The starting design was a 91-residue helical minibinder set against a bacterial VapC family toxin from a type II toxin-antitoxin system.

Target sequence: MSGKILLDTNAVIYALNGGLILPSADYSISIITEIELFSYSKLTDFERDNIKKLLSHFKILNISEEIKDMPIEIRKNYGIKLPDSIICATALVNDSILISNDKQLSKIDGLSVLSLENFLNE

Starting binder sequence: EEKYISDEELGELIQEFVAKIERLLAKGADEESIYNAFKALIKKIKEKQPKPSKEFLRDVFSRLAKELQKRTGGGVAFIQSFMIEYFKENQ

The two are predicted to dock like this:
């Protein structure tokens, strides 16, 4: 797989809390995920600095002009909360496989979703 | 014949590393000290497992991450970052 991998927020958190090492891949996250990770109140200063260093190896994808209306349509059509709608739109615009354990996201047209467990077993 | 580090030997090295990390964290040690401890561990492993495969090293990193998370509640991001840098430098 030469494509891009986009991790949702919960996938990152579950891997970190579970001591799970992600395989080698071309990782990206939405700017939303970066914000959510550093909003997590249980992080020590050591963990915060280490997460910052880890994210420096990922592509952090901003909310681009190209995804302008896409989160709106996703929210309306699938009833998905705004942060997740932006993350899904980011994956679609960037032709990425979204790593997420949220089964509802698989229903979104055109979105490739892979669970964290299945991704780790590749 | 290949030389293999035994599972028991690897487990002992991992426990020594995590104990060292626990002590360093208790003293408020910086990230450089943690990084140096990690490099020393990998060097010891490679002395007993020459030319380890990427798969073997990934398994080592996974065991380290799980034990470190269990004992200290942190440091998994550091292990992931180090693995990325290590593989870039040792292509």
């Amino acid at each position: 797989m030469s494509g891009k991998i986009l991790l949702d927020t919960n996938a990152v958190i579950y891997a970190l809390n579970g001591g799970l090492i992600l395989p080698s891949a071309d990782y990206s996250i939405s700017i939303i995920t970066e914000i959510e990770l550093f909003s997590y109140s249980k992080l020590t200063d050591f963990e915060r600095d280490n997460i910052k260093k880890l994210l420096s190896h990922f592509k952090i994808l901003n909310i681009s002009e190209e995804i302008k209306d896409m989160p709106i349509e996703i929210r309306k059509n699938y009833g998905i909360k705004l942060p997740d709608s932006i993350i899904c739109a980011t994956a679609l615009v960037n032709d990425s496989i979204l790593i997420s354990n949220d089964k509802q996201l698989s229903k979104i047209d055109g979105l490739s979703v892979l669970s964290l467990e299945n991704f780790l077993n590749e | 014949e290949e030389k293999y580090i035994s599972d028991e030997e690897l487990g002992e090295l991992i426990q020594e590393f995590v104990a060292k990390i626990e002590r360093l964290l208790a003293k408020g040690a910086d990230e450089e000290s943690i990084y140096n401890a990690f490099k020393a561990l990998i060097k010891k492993i490679k002395e007993k497992q020459p030319k380890p495969s990427k798969e073997f090293l990934r398994d080592v990193f996974s065991r380290l991450a799980k034990e470190l998370q269990k004992r200290t509640g942190g440091g998994v991001a550091f292990i992931q970052s180090f693995m990325i840098e290590y593989f870039k430098e040792n292509q």

The binder's fourth helix lay across the target's Ile21, Leu22, Asn50, Ile51, Leu54 and His57, with binder Gln80 and Ser81 hydrogen-bonding to the backbone of target Leu22 and Leu54, respectively. The third helix and the following loop covered the target from Leu16 to Pro23, while binder Leu25 and Ile34 rested on target Phe46.

All structures here were modeled, so every effect on binding is a prediction rather than a measurement. Each step made swaps in the incumbent, the best binder so far, and these were carried forward only if the result displaced it.

The first step paired p.Ala65Gly with p.Gly73Ala. Ala65 had rested on target Gly19 and Ile21, while Gly73 grazed target Glu47. It would seem from the prediction that the pair lowered affinity. No reliable pose emerged. Glycine may have loosened the third helix, or alanine may have strained the loop.

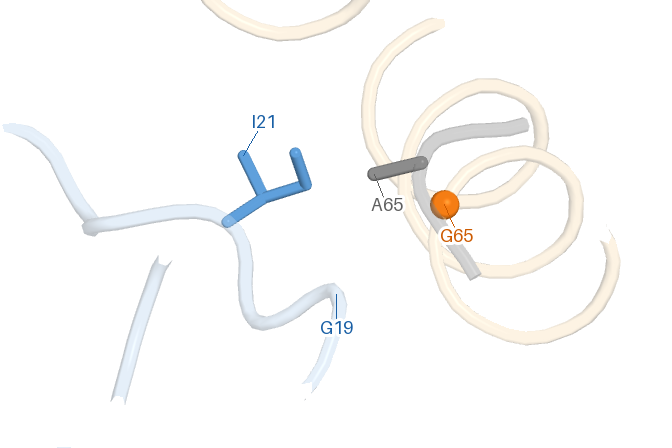
The p.Ala65Gly swap near target Gly19 and Ile21, with the old side chain gray, the new one orange and target residues blue. The close-ups each come from a single predicted structure, whose polar contacts are dashed; the text goes by what most predictions agree on, which may be fewer bonds.

Next came p.Glu31Leu and p.Lys88Leu. Glu31 had no lasting contact, and Lys88 only brushed target His57. According to the prediction, these swaps made the binder much worse at holding the target. The model could not place it with confidence, leaving the cause open, although trading surface charges for leucines is generally risky.

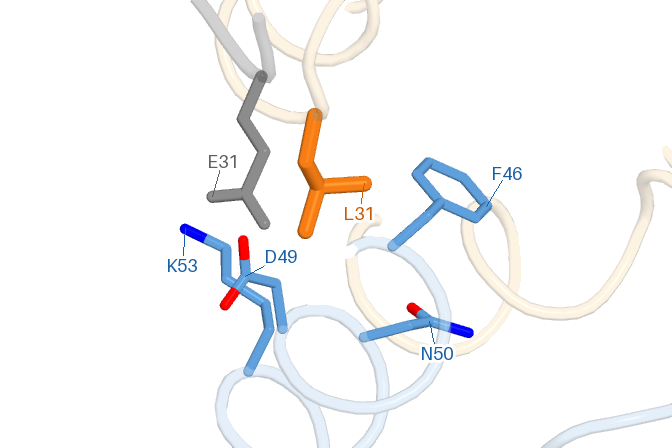
The p.Glu31Leu swap with target Phe46, Asp49, Asn50 and Lys53.

The third step was p.Ile84Phe alone, at a fourth-helix residue that had leaned on target His57. Think of it as a predicted upgrade to binding, and the new incumbent. Phe84 kept His57 and also reached target Tyr27, Leu54 and Phe58. Its ring probably filled a largely aromatic, hydrophobic patch that isoleucine could not span.

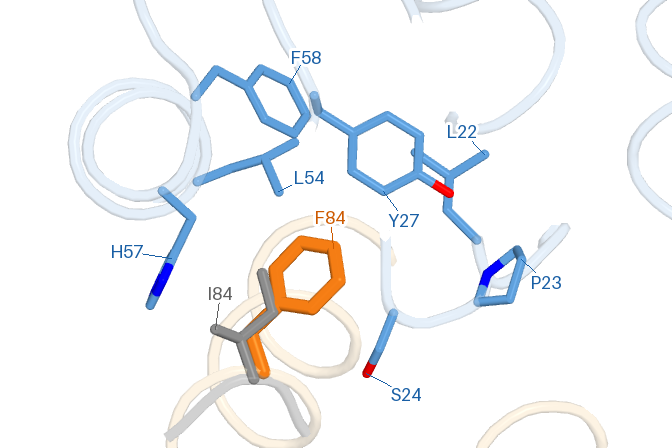
The p.Ile84Phe swap among target Tyr27, Leu54, His57 and Phe58.

The same position then received p.Phe84His, replacing the ring that touched target Tyr27, Leu54, His57 and Phe58. The computed effect on affinity was strongly detrimental. No dependable pose was found. Histidine is smaller and more polar, which suggested that the patch needed hydrophobic bulk as well as a flat shape.

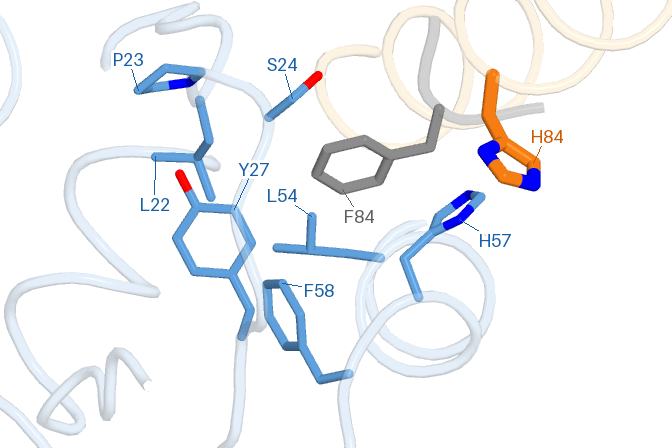
The p.Phe84His swap among target Tyr27, Leu54, His57 and Phe58.

The fifth step combined p.Gln69Ile, at a third-helix residue lying against target Asn17, with p.Phe84Ile at the aromatic patch. Relative to the incumbent, this variant was predicted to bind worse. Ile69 touched target Gly18, and Ile84 reached only His57. Despite new hydrogen bonds elsewhere, losing the ring was the likely cost, given the earlier comparison at position 84.

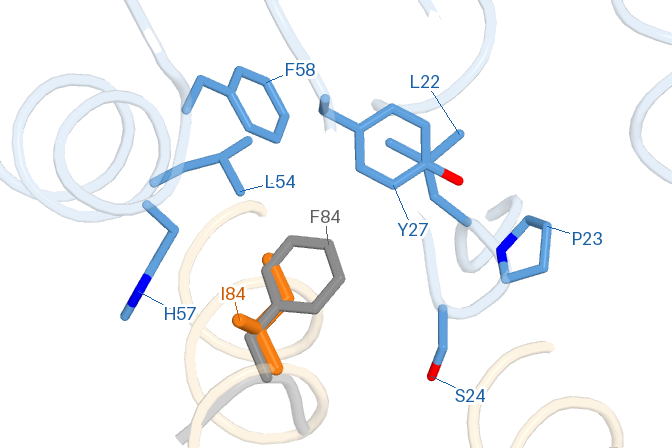
The p.Phe84Ile swap beside target Tyr27, Leu54, His57 and Phe58.

Then p.Leu25Val and p.Gly74Asn were evaluated. Leu25, in the first helix, had touched target Phe46, while Gly74, in the loop, had no stable partner. The result was a tighter predicted binder and became the incumbent. Val25 still met Phe46, and Asn74 now lay against target Phe46 and Glu47. That added surface may have helped, though neither swap was tested alone.

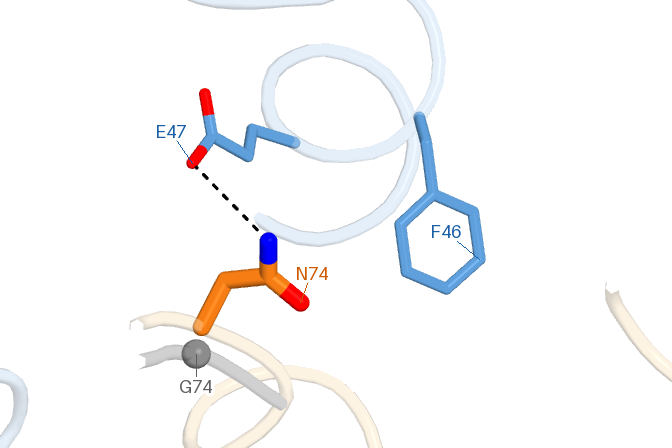
The p.Gly74Asn swap beside target Phe46 and Glu47.

The seventh step made p.Phe38Leu, in the second helix and without steady target contact, and p.Val76Ala, at a loop residue touching target Leu16 and Gly19. It would seem that they left predicted affinity far lower. Ala76 retained only Leu16, and binder Arg58 and Ile79 lost their contacts with target Ile21. Shrinking Phe38 might have disturbed the binder's own core, but the effects could not be separated.

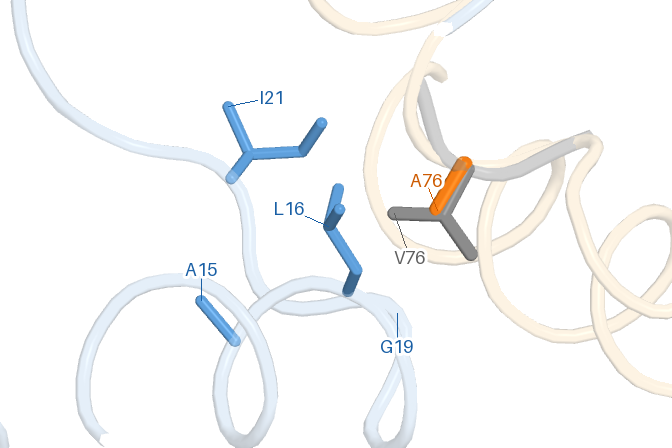
The p.Val76Ala swap near target Leu16, Gly19 and Ile21.

Another step joined p.Val76Ala to p.Glu9Gln. Val76 had sat on target Leu16 and Gly19, whereas Glu9, in the first helix, had no regular partner. According to the prediction, the binder became much worse at holding the target. Its placement was uncertain, so contacts offered no explanation.

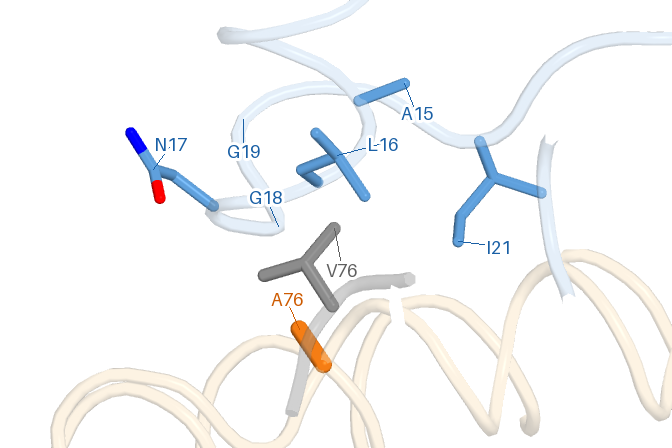
The p.Val76Ala swap beside the target stretch from Ala15 to Gly19, and Ile21.

The ninth step introduced p.Ala19Asp and p.Glu31Asp. Ala19, in the first helix, made no steady contact, while Glu31 in this incumbent formed a salt bridge with target Lys53. Think of the pair as a large predicted downgrade. Asp31 kept the bridge, Asp19 found no partner, and binder Ala65 left target Gly19. These changes explained little; aspartate's poor fit in helices may have mattered.

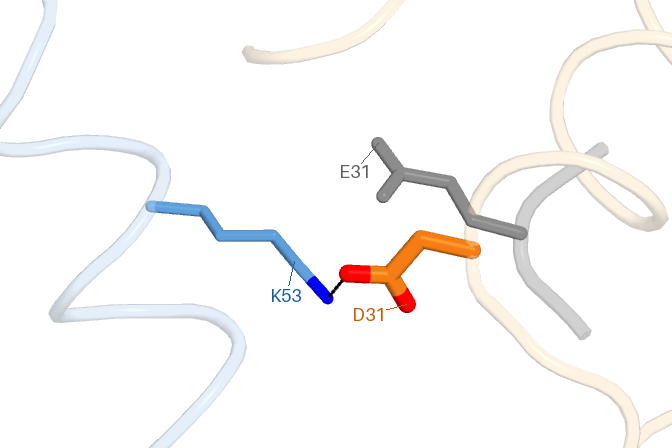
The p.Glu31Asp swap beside target Lys53.

Next, p.Ala19Asp was combined with the loop swap p.Gly75Ile. Neither old residue had held the target consistently. The expected effect on affinity was detrimental. Ile75 reached target Phe46, and binder Ser62 gained a hydrogen bond to the backbone of target Gly19. Those gains did not account for the outcome, so the cost perhaps lay within the binder.

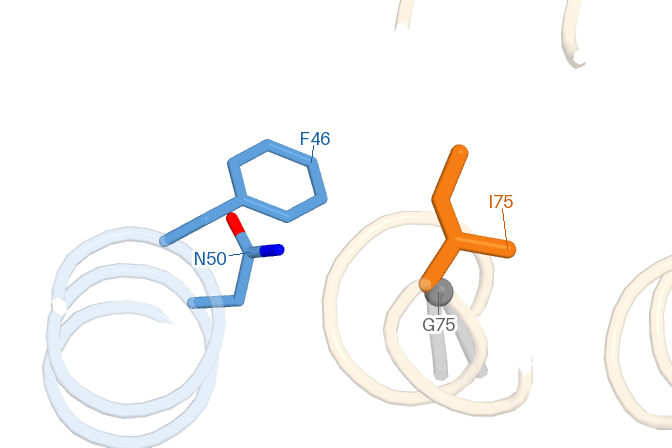
The p.Gly75Ile swap near target Phe46 and Asn50.

The eleventh step brought together p.Gln69Ile and p.Val76Ala, whose old residues had touched target Asn17 and target Leu16 and Gly19, respectively. Relative to the incumbent, the variant was predicted to bind better, and it took over. Ile69 stayed on Asn17, Ala76 formed a backbone-to-backbone hydrogen bond with Leu16, and binder Ser62 bonded to Gly19's backbone, although some packing on target Ile21 was lost. The smaller residue may have let the loop settle closer. Both swaps had appeared in losing variants, so their value probably depended on their companions.

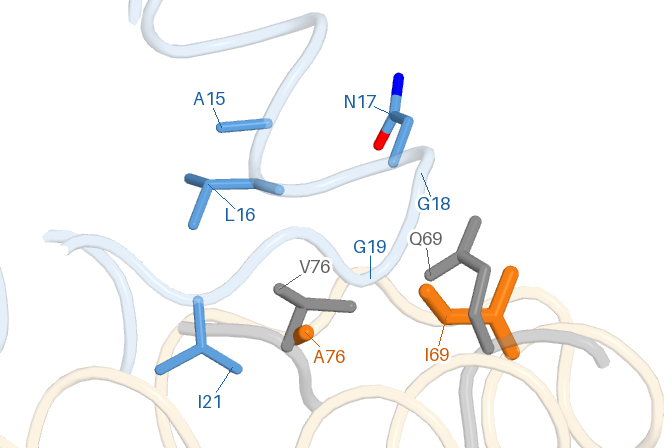
The p.Val76Ala and p.Gln69Ile swaps along target Leu16, Asn17, Gly18 and Gly19.

Then p.Ser81Phe was evaluated alone, replacing the serine hydrogen-bonded to the backbone of target Leu54. The result was a much looser predicted binder. Phe81 touched target Lys53, Leu54 and His57, but could not make that bond. Binder Ala77 also lost target Leu54, and binder Glu85 lost its salt bridge to Lys53. The ring probably wedged the helices apart.

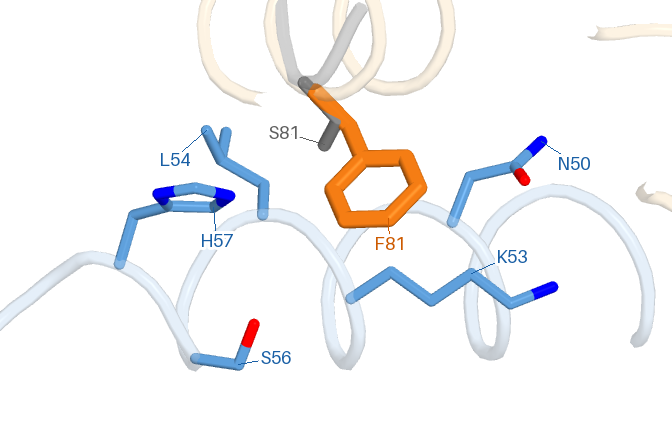
The p.Ser81Phe swap against target Lys53, Leu54 and His57.

The thirteenth step tested p.Gly75Ile by itself, where glycine had skimmed target Leu16 and Asn17. It would seem that this swap left computed affinity far lower. Ile75 met target Phe46, while binder Phe78 lost its contact there. In this setting the branched side chain may have forced an unfavorable rearrangement of the loop.

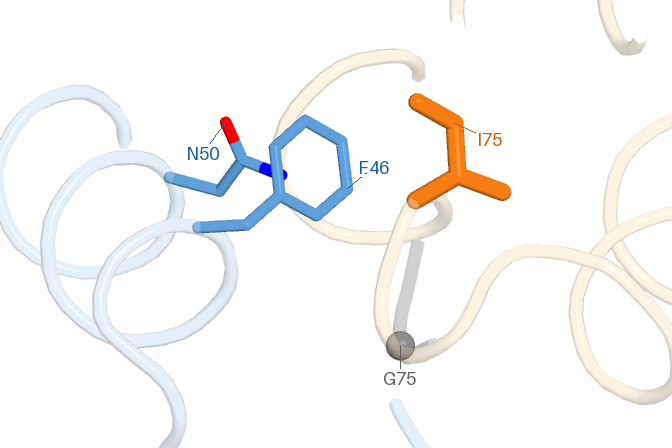
The p.Gly75Ile swap near target Phe46 and Asn50, with the old binder laid onto the new pose.

Next were p.Arg58Phe and p.Phe84Tyr. Binder Arg58 had hydrogen-bonded to the backbone of target Ile21 and lain against Ile21 and Pro23; Phe84 had filled the aromatic patch, now including target Leu22. According to the prediction, the pair made the binder far worse at holding the target. No trustworthy pose resulted. Losing arginine's hydrogen bond or pushing a hydroxyl into the patch could each have been responsible.

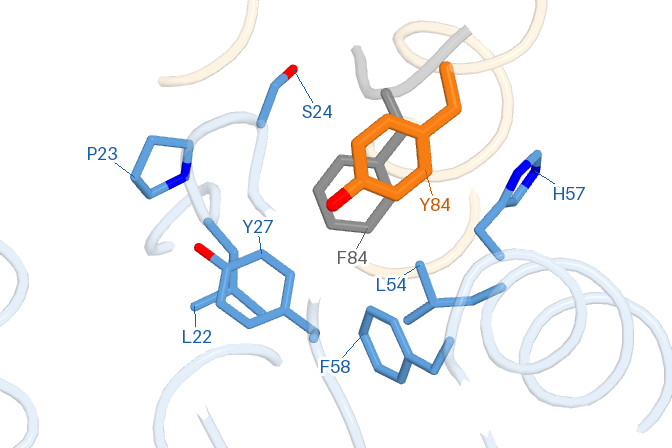
The p.Phe84Tyr swap among target Leu22, Tyr27, Leu54, His57 and Phe58.

The fifteenth step made p.Ile69Val and p.Phe78Tyr. Ile69 had touched target Asn17, and Phe78 target Phe46 and Asn50. Think of these as a steep predicted downgrade. Val69 kept Asn17, but Tyr78 moved to target Lys53. Binder Ser62 and Ser81 lost their bonds to the target backbone, with Ser81 turning to target His57. This suggested that the binder had slipped, though either swap might have caused it.

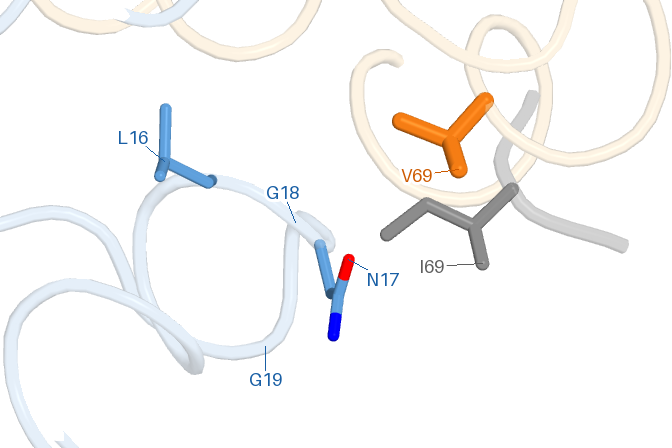
The p.Ile69Val swap beside target Leu16, Asn17, Gly18 and Gly19.

Then came p.Lys54Glu, p.Gly75Ile and p.Phe87Met. Binder Lys54, in the third helix, had no persistent contact, Gly75 skimmed target Leu16 and Asn17, and Phe87 grazed target Ser24. The predicted effect on affinity was beneficial, and the variant became the incumbent. Glu54 hydrogen-bonded to both the side chain and backbone of Ser24, Met87 barely reached it, and Ile75 had no steady partner. The new polar anchor was a plausible reason, especially as p.Gly75Ile had fared badly alone, but it was not isolated.

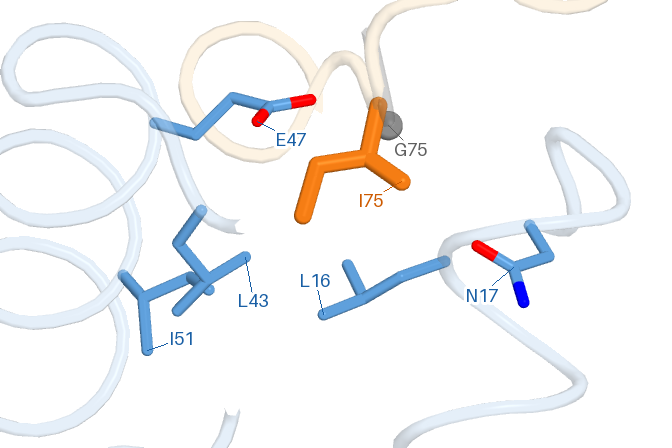
The p.Gly75Ile swap near target Leu16, Asn17, Leu43, Glu47 and Ile51.

The seventeenth step combined p.Glu54Gln, p.Ala65Leu and p.Ser81Trp. Glu54 had bonded to target Ser24, Ala65 had rested on target Gly19, and Ser81 had touched target Lys53 and bonded to target Leu54's backbone. Relative to the incumbent, the variant was predicted to bind far worse. It could not be positioned reliably. Tryptophan probably crowded position 81 as phenylalanine had, though the other swaps may have contributed.

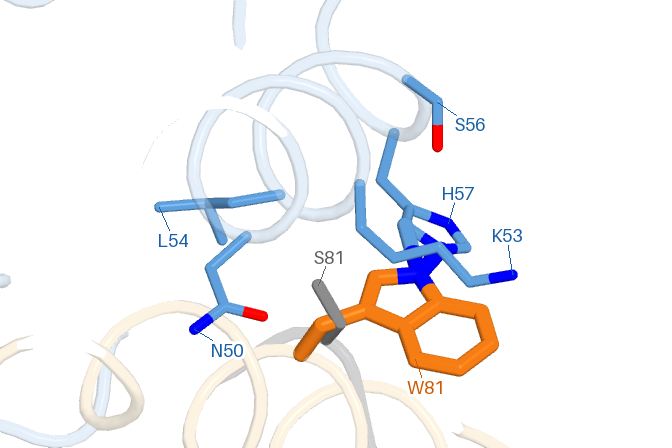
The p.Ser81Trp swap against target Lys53, Leu54 and His57.

Next, p.Glu31Met and p.Glu54Asp were evaluated, replacing the glutamates that held target Lys53 and Ser24, respectively. The result was a far looser predicted binder. Met31 touched Lys53 without a salt bridge, Asp54 no longer held Ser24, and binder Arg58 lost packing on target Ile21 and Leu22. Methionine lacked the charge, and aspartate probably lacked the reach.

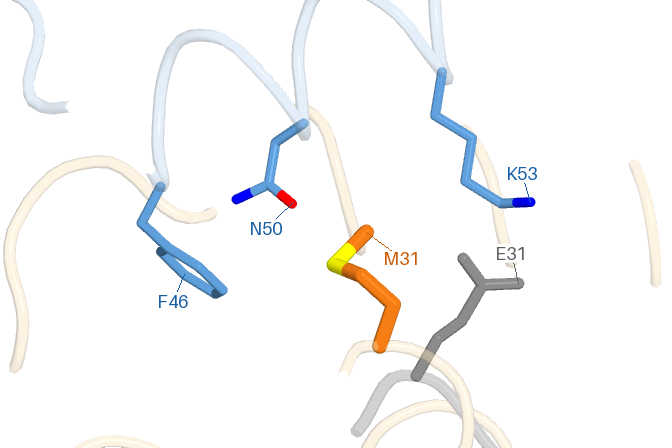
The p.Glu31Met swap near target Phe46, Asn50 and Lys53.

The nineteenth step paired p.Glu31Leu with p.Gln80Glu. Glu31 had bridged to target Lys53, while Gln80 had nestled against target Ile21, Leu22 and Leu54 and bonded to Leu22's backbone. It would seem that the pair left predicted affinity much lower. No convincing pose remained. Leucine could not form the bridge, and glutamate likely put an unpaired charge among hydrophobic residues.

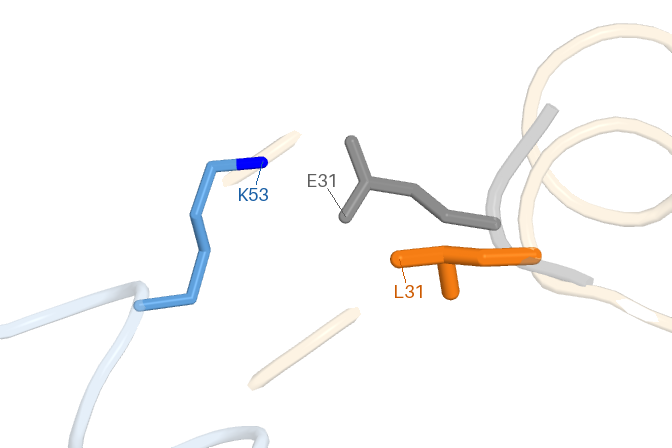
The p.Glu31Leu swap near target Lys53, with the variant laid onto the earlier design's pose.

The best design overall was the one from the sixteenth step, carrying p.Leu25Val, p.Lys54Glu, p.Gln69Ile, p.Gly74Asn, p.Gly75Ile, p.Val76Ala, p.Ile84Phe and p.Phe87Met. It was predicted to bind far better than the start, with a confidently modeled interface.

Final binder sequence: EEKYISDEELGELIQEFVAKIERLVAKGADEESIYNAFKALIKKIKEKQPKPSEEFLRDVFSRLAKELIKRTGNIAAFIQSFMFEYMKENQ

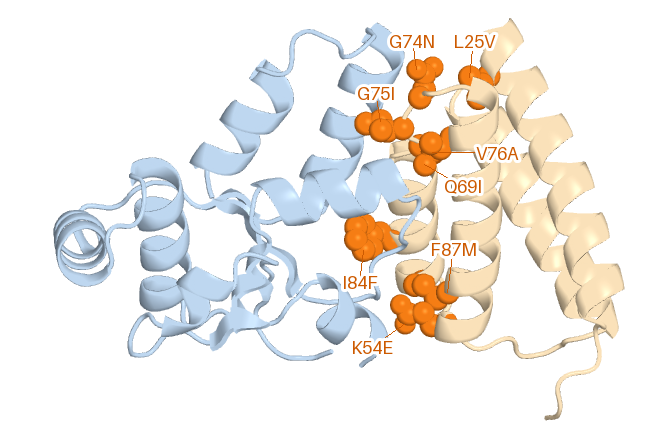
The whole final complex, with the target pale blue, the binder pale orange and side chains that differ from the start as orange spheres.

The predictions favored an interface centered on the binder's fourth helix. The clearest preference was for phenylalanine at position 84, against target Leu22, Tyr27, Leu54, His57 and Phe58. Beside it, the best design kept a small Ala77, Phe78 on target Asn50, and a neutral Gln80 and compact Ser81 bonding to the target backbone.

Around that center, with less direct evidence, the models favored glutamate at binder position 54 for target Ser24, Arg58 and Ser62 for the backbone of target Ile21 and Gly19, alanine at 65, and Glu31 and Glu85 for target Lys53. The pairs Val25 with Asn74 and Ile69 with Ala76 were supported only as combinations.

The predictions argued against histidine or isoleucine at 84 and bulky rings at 81. Variants with glutamate at 80, aspartate at 19, or replacements for Glu31 or Glu54 also fared poorly, though always alongside other swaps. Loop positions 75 and 76 depended on context, and extra contact there did not guarantee better predicted binding.